Editing an antibody Fv against a helix-turn-helix protein

The target, a helix-turn-helix protein from Chitinophagaceae, has the sequence: MAKSDKQPTVKQLSDSDIDQIFSRIGKILKEKRKQMDISLDDLAYESGVSRSTLTRMLDGEDVNVRNLLKVVYSLNLSIDQVISFKK

The starting antibody Fv is: VH: QVQLQESGPGLVKPSETLSLTCTVSGGSGILRFQPWGWIRQPPGKGLEWIGSISRSGSTNYNPSLKSRVTISVDTSKNQFSLKMNSMTAADTAVYYCARLSRVLIGDDIRYPLGYIAYWGQGTLVTVSS VL: QSALTQPPSVSGAPGQRVAISCTGSSANIGGGNPVHWYQQLPRTAPKLLIYGSNKRASGVPDRFSGSQSGTSASLVITGLQPEDEADYFCQSTDSSGRALVFGTGTKVTVL

Predicted complex (target, then binder):
């Protein structure tokens, strides 16, 4: 039997992997907002991101990177504290 | 919980400058997100807003007091301050520092409408010759 | 100019309902600006009671409720209790959204 037939498979992010990453982002942001004792309206004002977009982001929905950057910056976090590809 | 404590002189002579400091403890600390403000209450009377300062250092003052009021912040000490020039007997009041919060109308983030989430304990300032 | 008008006093017996009006103009409450309420117990600092017109602050009993319509707002206390004897102030903002506007204050007396 030829043991040499196994080939490396290129690993790609699945939709499920991406969904889990957004879920973790939402959790981290939600916990930080609670820790800072700030309301959703205060975060919306300070970040320049609408309350509705914030709600979606904190619930782990897909939002654009521009809005994510604004919120992460406003919460005094760095991107590497929020986005991780670890499983 | 957030705690606010006013400090400064209880007695000020007419024409002199009042200087008060608010020390913030608990919570996430001063200047992260919330605007901070000053309110006063003459004995037995109502409340008057003096002004506020945002985390960026932007100030908003009561127009009737603007010419003689300065609010400033010291992030290293978790403190913000009120200076009021040219004090008169009419300025005798209890002075409160405050943490403000916002309530937005829908998704409109312009000119947010504010309320006072936490009040300091108050300090009486008497202006007397 | 822009102070919100409240009745100077209201009274009620324990268990009764009292209502405190807060009347502004098109420049504040009538423009849709939310109304907030503060309770000031004797010789103490005010504390937040109602914000955003009808939301109770943490720890505030549900016998306190707020509403807003037109150029006016109302604070209602049901089941009035002796500890509710205090001064009550409404607050909104001016048309610029940058200045706080307080009501004239209402003393609630429990008979």
């Amino acid at each position: 039997m030829a043991k040499s037939d196994k080939q490396p498979t290129v690993k790609q992010l699945s939709d499920s992997d991406i969904d889990q990453i957004f879920s973790r982002i939402g959790k981290i942001l939600k916990e930080k907002r609670k820790q800072m004792d700030i309301s959703l309206d205060d975060l919306a004002y300070e970040s320049g991101v609408s309350r509705s977009t914030l709600t979606r982001m904190l619930d782990g929905e897909d939002v654009n990177v521009r809005n994510l950057l604004k919120v992460v910056y406003s919460l005094n976090l760095s991107i590497d504290q929020v986005i991780s590809f670890k499983k | 919980q957030v705690q606010l404590q006013e400090s400064g002189p209880g007695l000020v002579k007419p024409s002199e400058t009042l200087s008060l400091t608010c020390t913030v403890s608990g919570g996430s600390g001063i200047l992260r997100f919330q605007p901070w403000g000053w309110i006063r209450q003459p004995p037995g009377k109502g409340l008057e807003w003096i002004g506020s300062i945002s985390r960026s250092g932007s100030t908003n003052y009561n127009p009737s007091l603007k010419s003689r009021v300065t609010i400033s912040v010291d992030t290293s000490k978790n403190q913000f301050s009120l200076k009021m020039n040219s004090m008169t007997a009419a300025d005798t009041a209890v002075y409160y520092c405050a943490r403000l919060s916002r309530v937005l109308i829908g998704d409109d983030i312009r000119y947010p409408l504010g309320y006072i989430a936490y009040w300091g304990q108050g300090t009486l300032v008497t202006v007397s010759s | 100019q822009s102070a919100l008008t409240q009745p100077p006093s209201v009274s009620g017996a324990p268990g009764q309902r009292v209502a405190i009006s807060c009347t502004g103009s098109s420049a504040n409450i009538g423009g849709g600006n939310p109304v907030h309420w503060y309770q000031q117990l004797p010789r103490t600092a005010p504390k937040l009671l109602i914000y955003g017109s009808n939301k109770r602050a943490s720890g505030v009993p549900d016998r306190f409720s707020g509403s807003q319509s037109g150029t006016s707002a109302s604070l209602v206390i049901t089941g009035l209790q002796p500890e509710d004897e205090a001064d009550y102030f409404c607050q909104s903002t001016d048309s610029s959204g940058r200045a706080l506007v307080f009501g004239t204050g209402t003393k609630v007396t429990v008979l």

Numbering runs sequentially along each chain, and heavy and light denote the antibody's chains. All structures and binding effects here come from computation, not measurement.

The site runs mainly from target Met36 to Ser52. An acidic stretch, Asp37, Asp41, Asp42 and Glu46, lies among the more hydrophobic side chains of Met36, Ile38 and Tyr45. The heavy chain makes the starting contacts: CDR-H1 lies near target Met36, CDR-H2 reaches Glu46, and CDR-H3 extends from Asp37 to Ser52. Each variant is compared with the incumbent, the best design so far.

The first edit is heavy Arg102Tyr, in CDR-H3. The arginine forms salt bridges with target Asp42 and Glu46, rests against Tyr45, and hydrogen-bonds to Asp42 through its backbone. The predicted verdict is stabilizing for binding, and this variant becomes the incumbent. Tyrosine keeps the backbone bond and the Tyr45 contact, while both salt bridges go and heavy Phe33 leaves target Ile38. An aromatic neighbor for Tyr45 may be worth more than ion pairs that must compete with water.

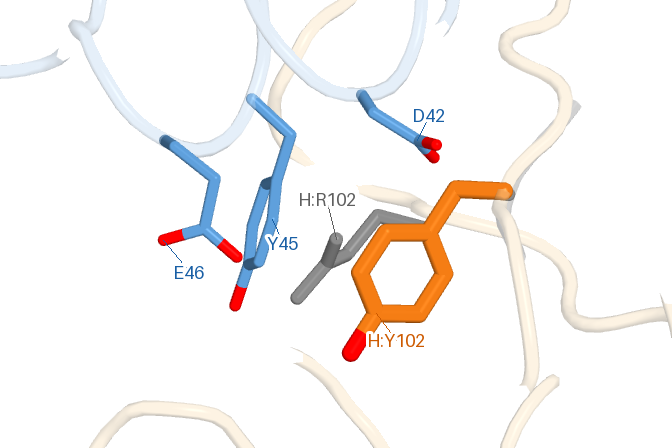
Heavy Arg102Tyr beside target Asp42, Tyr45 and Glu46, with the old side chain gray, the new one orange and target residues blue. These views use one predicted model apiece and draw its polar contacts as dashes; the text counts only contacts that most of the models share.

Heavy Gln34Arg changes a CDR-H1 residue that now leans on target Ile38. Basically, it pushes predicted binding nowhere, and the incumbent stays. Arginine holds the Ile38 contact and adds a salt bridge to target Glu46, which perhaps only repays the cost of desolvating the charges.

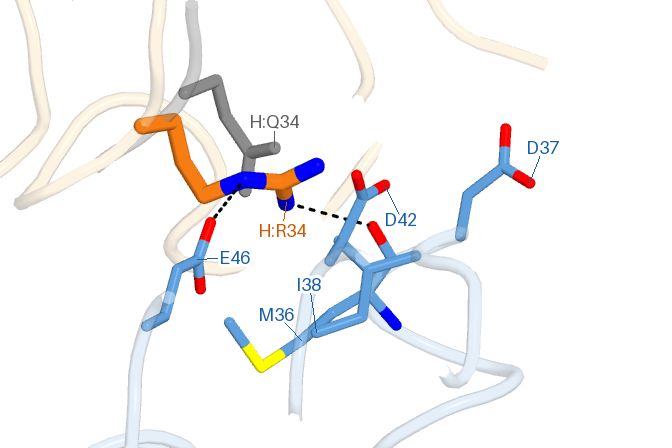
Heavy Gln34Arg with target Met36, Asp37, Ile38, Asp42 and Glu46.

Heavy Val103Pro and Pro112Leu come together in CDR-H3. The valine only grazes target Asp41, and the proline sits against Tyr45. For this variant, the modelled interface binds far worse, and the antibody cannot be placed reliably. Adding one proline and removing another could reshape the loop, but the two effects cannot be separated.

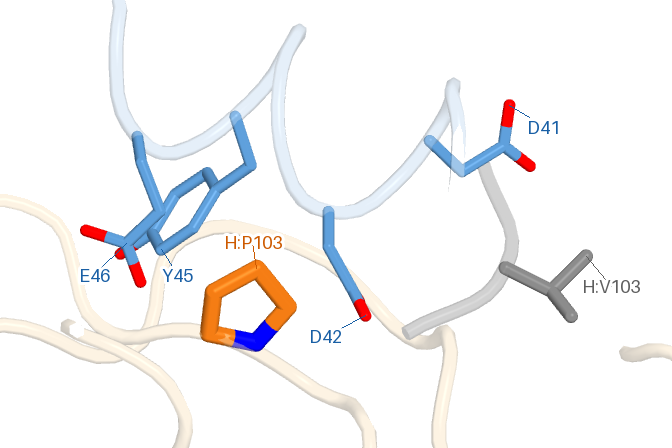
Heavy Val103Pro, laid onto the earlier design's pose, with target Asp41, Asp42, Tyr45 and Glu46.

The next pair is heavy Arg99Trp and Asp107Asn. Arg99 bonds to target Asp37 through both a salt bridge and that residue's backbone, while Asp107 hydrogen-bonds to the Arg51 and Ser52 backbone and the Ser52 side chain. When these edits are introduced, the predicted complex is far weaker, with no dependable binding geometry. Each removes a charge from a polar attachment point, and either could be responsible.

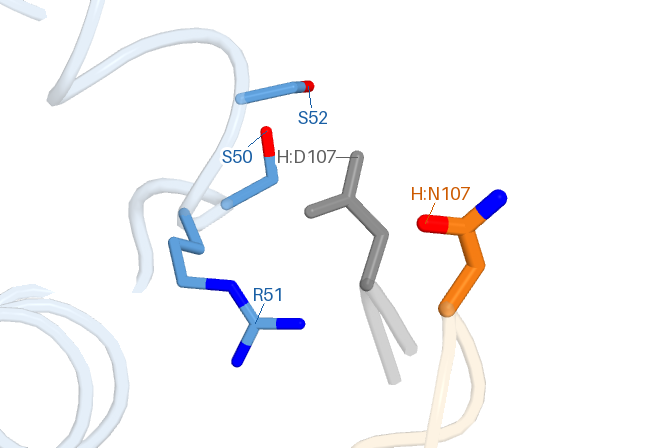
Heavy Asp107Asn, laid onto the earlier design's pose, with target Ser50, Arg51 and Ser52.

Heavy Ser28Leu is paired with heavy Ile109Leu. In the incumbent, Ser28 has no consistent partner, and Ile109 covers target Ala44 and Gly48. The computed call is better, and both edits are carried forward. Leu28 reaches target Gln35 and Met36, Leu109 covers the same patch as before, and heavy Phe33 picks up target Glu46. Extra nonpolar contact is a plausible reason, though neither edit can claim the credit alone.

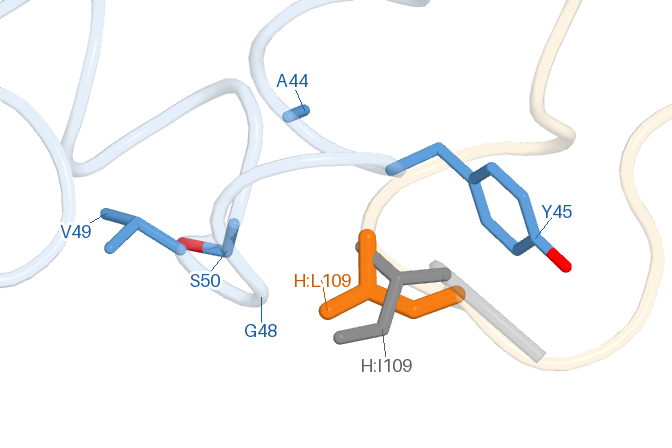
Heavy Ile109Leu with target Ala44, Tyr45, Gly48, Val49 and Ser50.

Heavy Tyr102Arg puts the original residue back where tyrosine touches target Tyr45 and bonds to Asp42 through its backbone. The edit is predicted to be destabilizing for binding, so tyrosine stays. Both salt bridges return, and heavy Gln34 gains contact with target Asp42, yet this does not suffice. In two backgrounds, then, the position appears to prefer the ring to the charge.

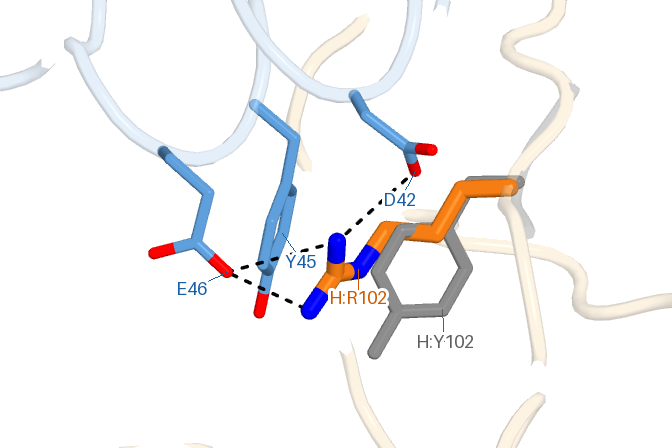
Heavy Tyr102Arg with target Asp42, Tyr45 and Glu46.

Heavy Arg32Tyr comes with heavy Asp107Glu. Arg32 hydrogen-bonds to the backbone of target Tyr73 and Ser74, and Asp107 touches Ser50 while bonding to Arg51 and Ser52. Together they push predicted binding downward and are dropped. Tyr32 contacts target Met36 instead, Glu107 retains only the Arg51 backbone bond, and heavy Phe33 gains target Asp42. The lost hydrogen bonds probably matter, but both positions lose some.

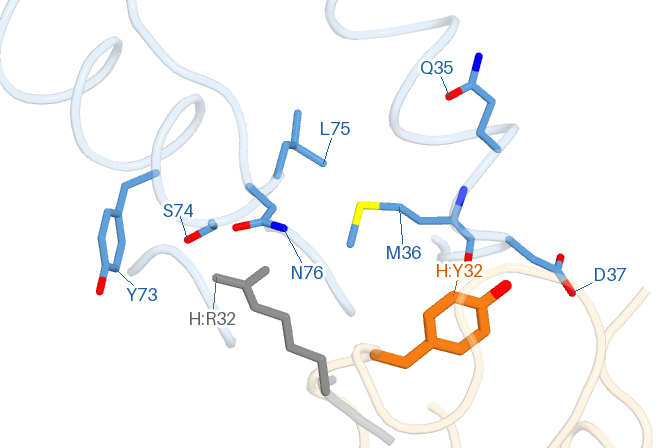
Heavy Arg32Tyr with target Gln35, Met36, Asp37 and Tyr73 through Asn76.

Heavy Arg32Gln and Leu104Gln follow. Arg32 holds the target backbone at Tyr73 and Ser74, while Leu104 lies against Asp41 and makes backbone hydrogen bonds to Asp41 and Arg51. This variant is expected to bind far worse, and its position on the target is uncertain. Glutamine lacks arginine's reach and leucine's nonpolar surface, and either shortfall might contribute.

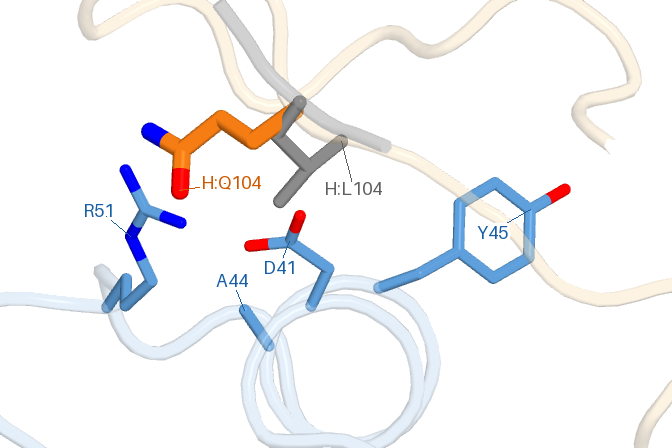
Heavy Leu104Gln with target Asp41, Ala44, Tyr45 and Arg51.

Heavy Pro112Phe alone replaces the proline that abuts target Tyr45. With it, the computed complex is far weaker, and no trustworthy pose emerges. Proline probably shapes CDR-H3 or fills a space too small for a larger residue, which would also fit the earlier variant containing Leu112.

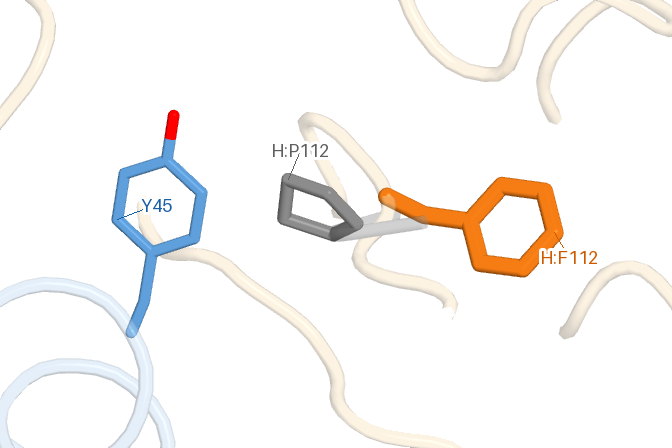
Heavy Pro112Phe with target Tyr45.

Heavy Gln34His alters a glutamine that, in this incumbent, hydrogen-bonds to target Asp42. The predicted call is better, making this the new incumbent. Histidine bonds to the target Met36 backbone and rests on Ile38. Its neighbors shift too: heavy Ile30 meets target Met36 as heavy Leu28 leaves it, heavy Phe33 trades target Glu46 and Ser74 for Asn76, and heavy Arg55 bonds to the target Ser74 backbone. A compact ring that can donate a hydrogen bond may fit here better than flexible glutamine or arginine.

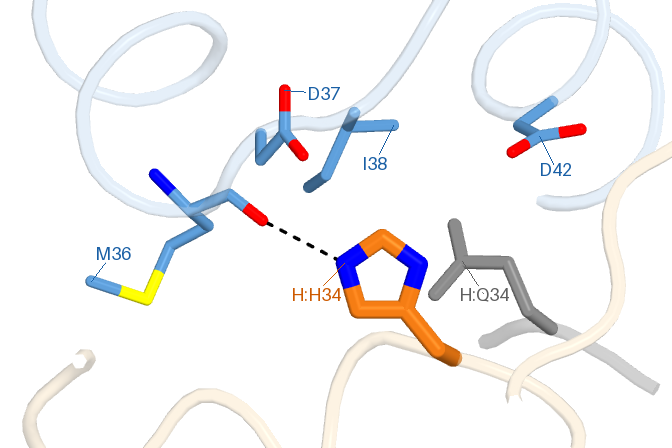
Heavy Gln34His with target Met36, Asp37, Ile38 and Asp42.

Heavy Leu104Asn changes the leucine that lies against target Asp41 and bonds to it through the backbone. The computed effect on binding is strongly destabilizing. Asparagine keeps that bond and adds another to the Asp41 backbone, but the packing disappears, as does the bond from heavy Gly106 to target Arg51. Nonpolar bulk seems more valuable here than an extra hydrogen bond.

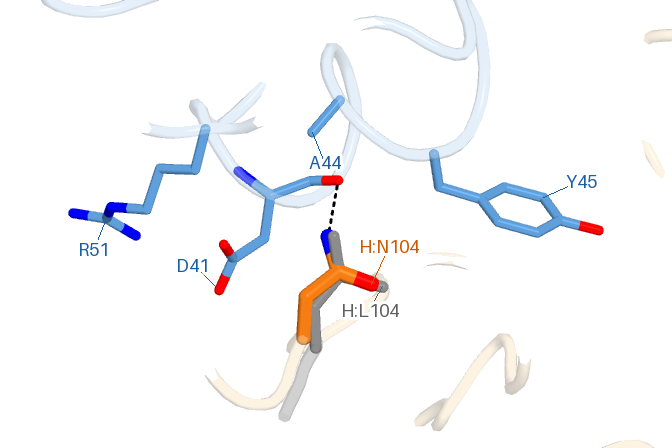
Heavy Leu104Asn with target Asp41, Ala44, Tyr45 and Arg51.

Heavy Val103Tyr enlarges a residue that just brushes target Asp41. Basically, predicted binding goes nowhere, and valine stays. Tyrosine is equally peripheral, although heavy Tyr102 gains a hydrogen bond to target Glu46. This side chain probably points mostly away from the interface.

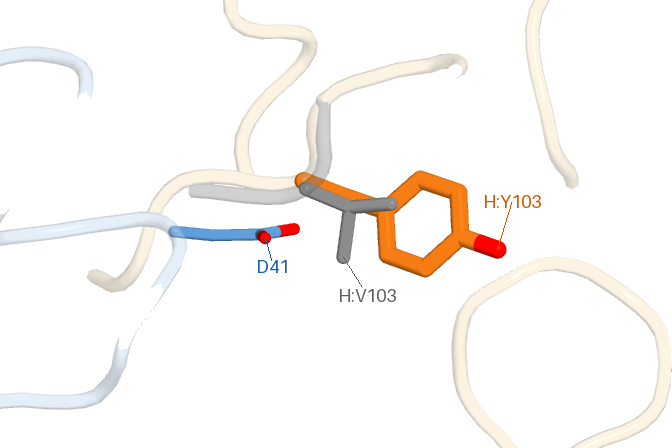
Heavy Val103Tyr with target Asp41.

Heavy Arg55Lys is combined with heavy Asp107Thr. Arg55, in CDR-H2, lies along target Glu46 and bonds to the Ser74 backbone, and Asp107 now touches only Ser50. For this variant, the interface is predicted to bind far worse. Lysine keeps both contacts, while threonine has no stable partner. That small change hardly explains so large a drop, and this pair alone cannot assign the blame.

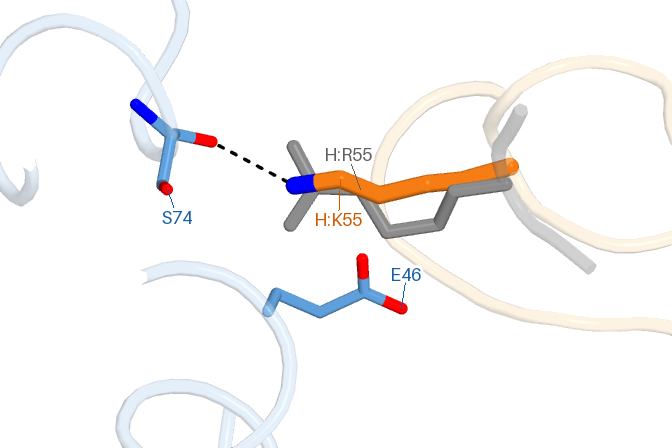
Heavy Arg55Lys with target Glu46 and Ser74.

Heavy Leu109Glu puts a charge where leucine covers target Ala44 and Gly48. When it is introduced, the modelled complex is about the same, and the incumbent stands. Glutamate makes no lasting contact, while heavy Asp107 gains a bond to the target Ser52 backbone. Either the patch contributes little or the new bond compensates.

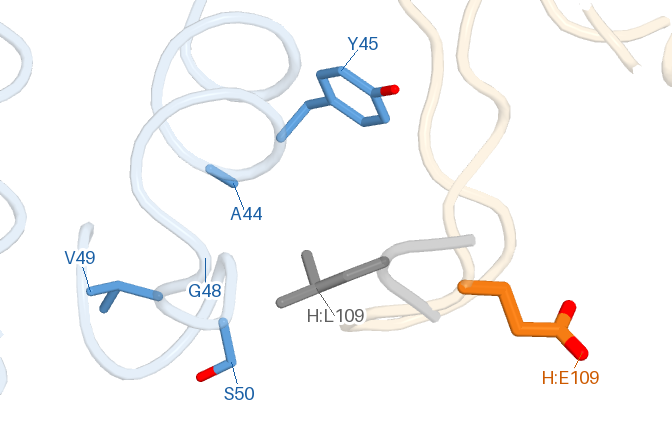
Heavy Leu109Glu with target Ala44, Tyr45, Gly48, Val49 and Ser50.

Heavy Leu104Met again replaces the leucine against target Asp41. The computed call is no real difference, so leucine remains. Methionine preserves the packing and backbone bond and also reaches target Tyr45. Heavy Asp107 gains a bond to target Arg51 as heavy Gly106 loses its own. Since the Gly106 bond is dispensable here, asparagine more likely suffered from its lost packing.

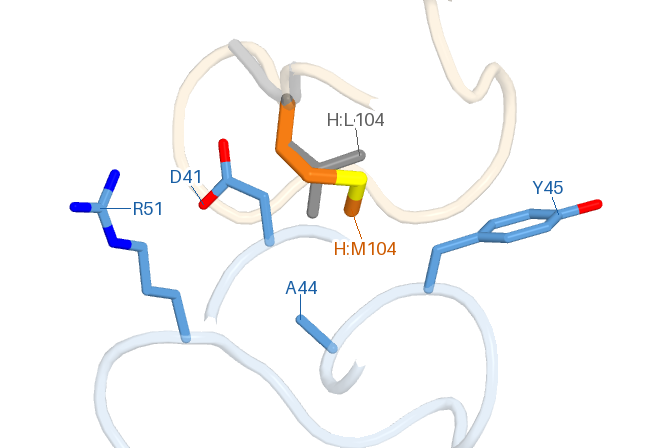
Heavy Leu104Met with target Asp41, Ala44, Tyr45 and Arg51.

Heavy Arg55Lys now appears alone, at the contact with target Glu46 and the Ser74 backbone. It is predicted to be strongly destabilizing for binding. Lysine still touches Glu46 but loses the Ser74 bond, while heavy Asp107 gains one to target Arg51. This edit could account for the earlier pair's drop, yet there the Ser74 bond survived. The broad, flat guanidinium group may therefore matter beyond that bond or its charge.

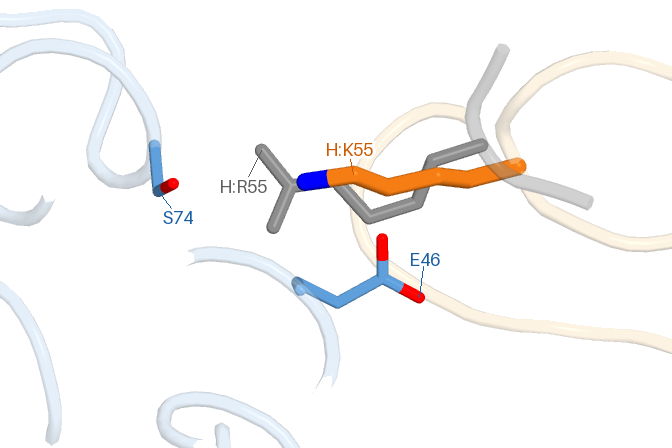
Heavy Arg55Lys on its own, with target Glu46 and Ser74.

Heavy Leu104Met returns with heavy Arg110Tyr. Leu104 lies against target Asp41, while Arg110 has no regular target contact. The pair pushes predicted binding sharply downward. Methionine behaves as before, Tyr110 finds no partner, heavy Gly106 loses target Arg51, and heavy Asp107 gains Ser52. Because methionine alone was neutral, suspicion falls on Arg110Tyr. The contacts do not explain it, though the arginine might support the loop or complement the acidic site from a distance.

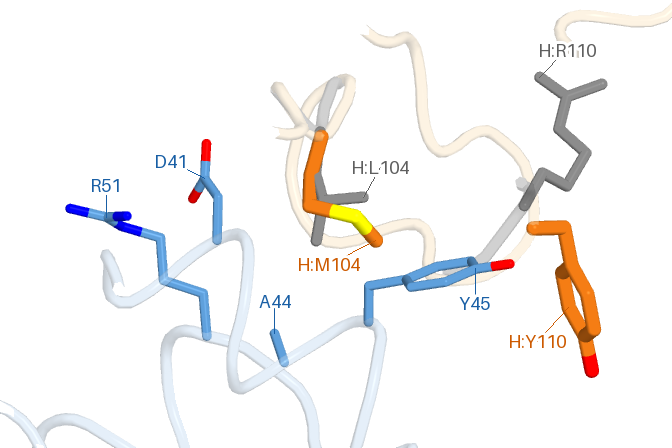
Heavy Leu104Met and Arg110Tyr with target Asp41, Ala44, Tyr45 and Arg51.

The best design overall carries heavy Ser28Leu, Gln34His, Arg102Tyr and Ile109Leu, with the light chain unchanged. It is predicted to bind far better than the start, and its modelled interface is moderately confident.

Its sequence is: VH: QVQLQESGPGLVKPSETLSLTCTVSGGLGILRFHPWGWIRQPPGKGLEWIGSISRSGSTNYNPSLKSRVTISVDTSKNQFSLKMNSMTAADTAVYYCARLSYVLIGDDLRYPLGYIAYWGQGTLVTVSS VL: QSALTQPPSVSGAPGQRVAISCTGSSANIGGGNPVHWYQQLPRTAPKLLIYGSNKRASGVPDRFSGSQSGTSASLVITGLQPEDEADYFCQSTDSSGRALVFGTGTKVTVL

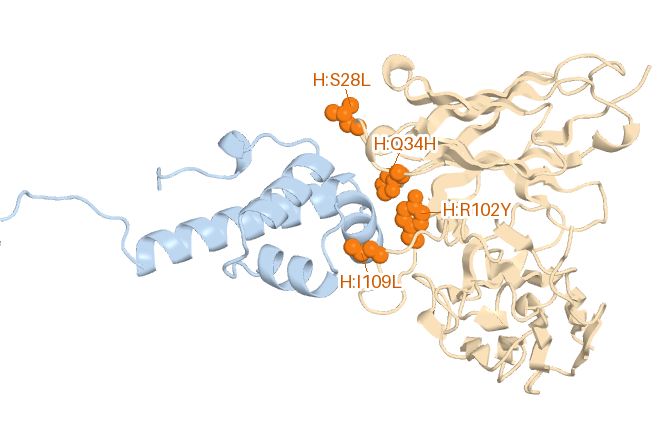
The whole final complex, with the target pale blue, the antibody pale orange and side chains that differ from the start as orange spheres.

For this target, the predictions favor shape and packing over added charge, despite the acidic surface. They favor tyrosine at heavy 102 and proline at heavy 112 near target Tyr45, leucine or methionine at heavy 104 against target Asp41, and histidine at heavy 34 beside target Met36 and Ile38, where heavy Ile30 and Phe33 add hydrophobic contact. Heavy 55 needs arginine by target Glu46 and Ser74.

Heavy Arg32, Arg99, Asp107 and Arg110 are prudent to keep, although each was changed only alongside another edit. Heavy 103 tolerates tyrosine, and heavy 109 even glutamate. The predictions argue against a small polar residue at heavy 104, a bulky one at heavy 112 and lysine at heavy 55, and against assuming that a new salt bridge helps or that a residue without target contacts is free to change.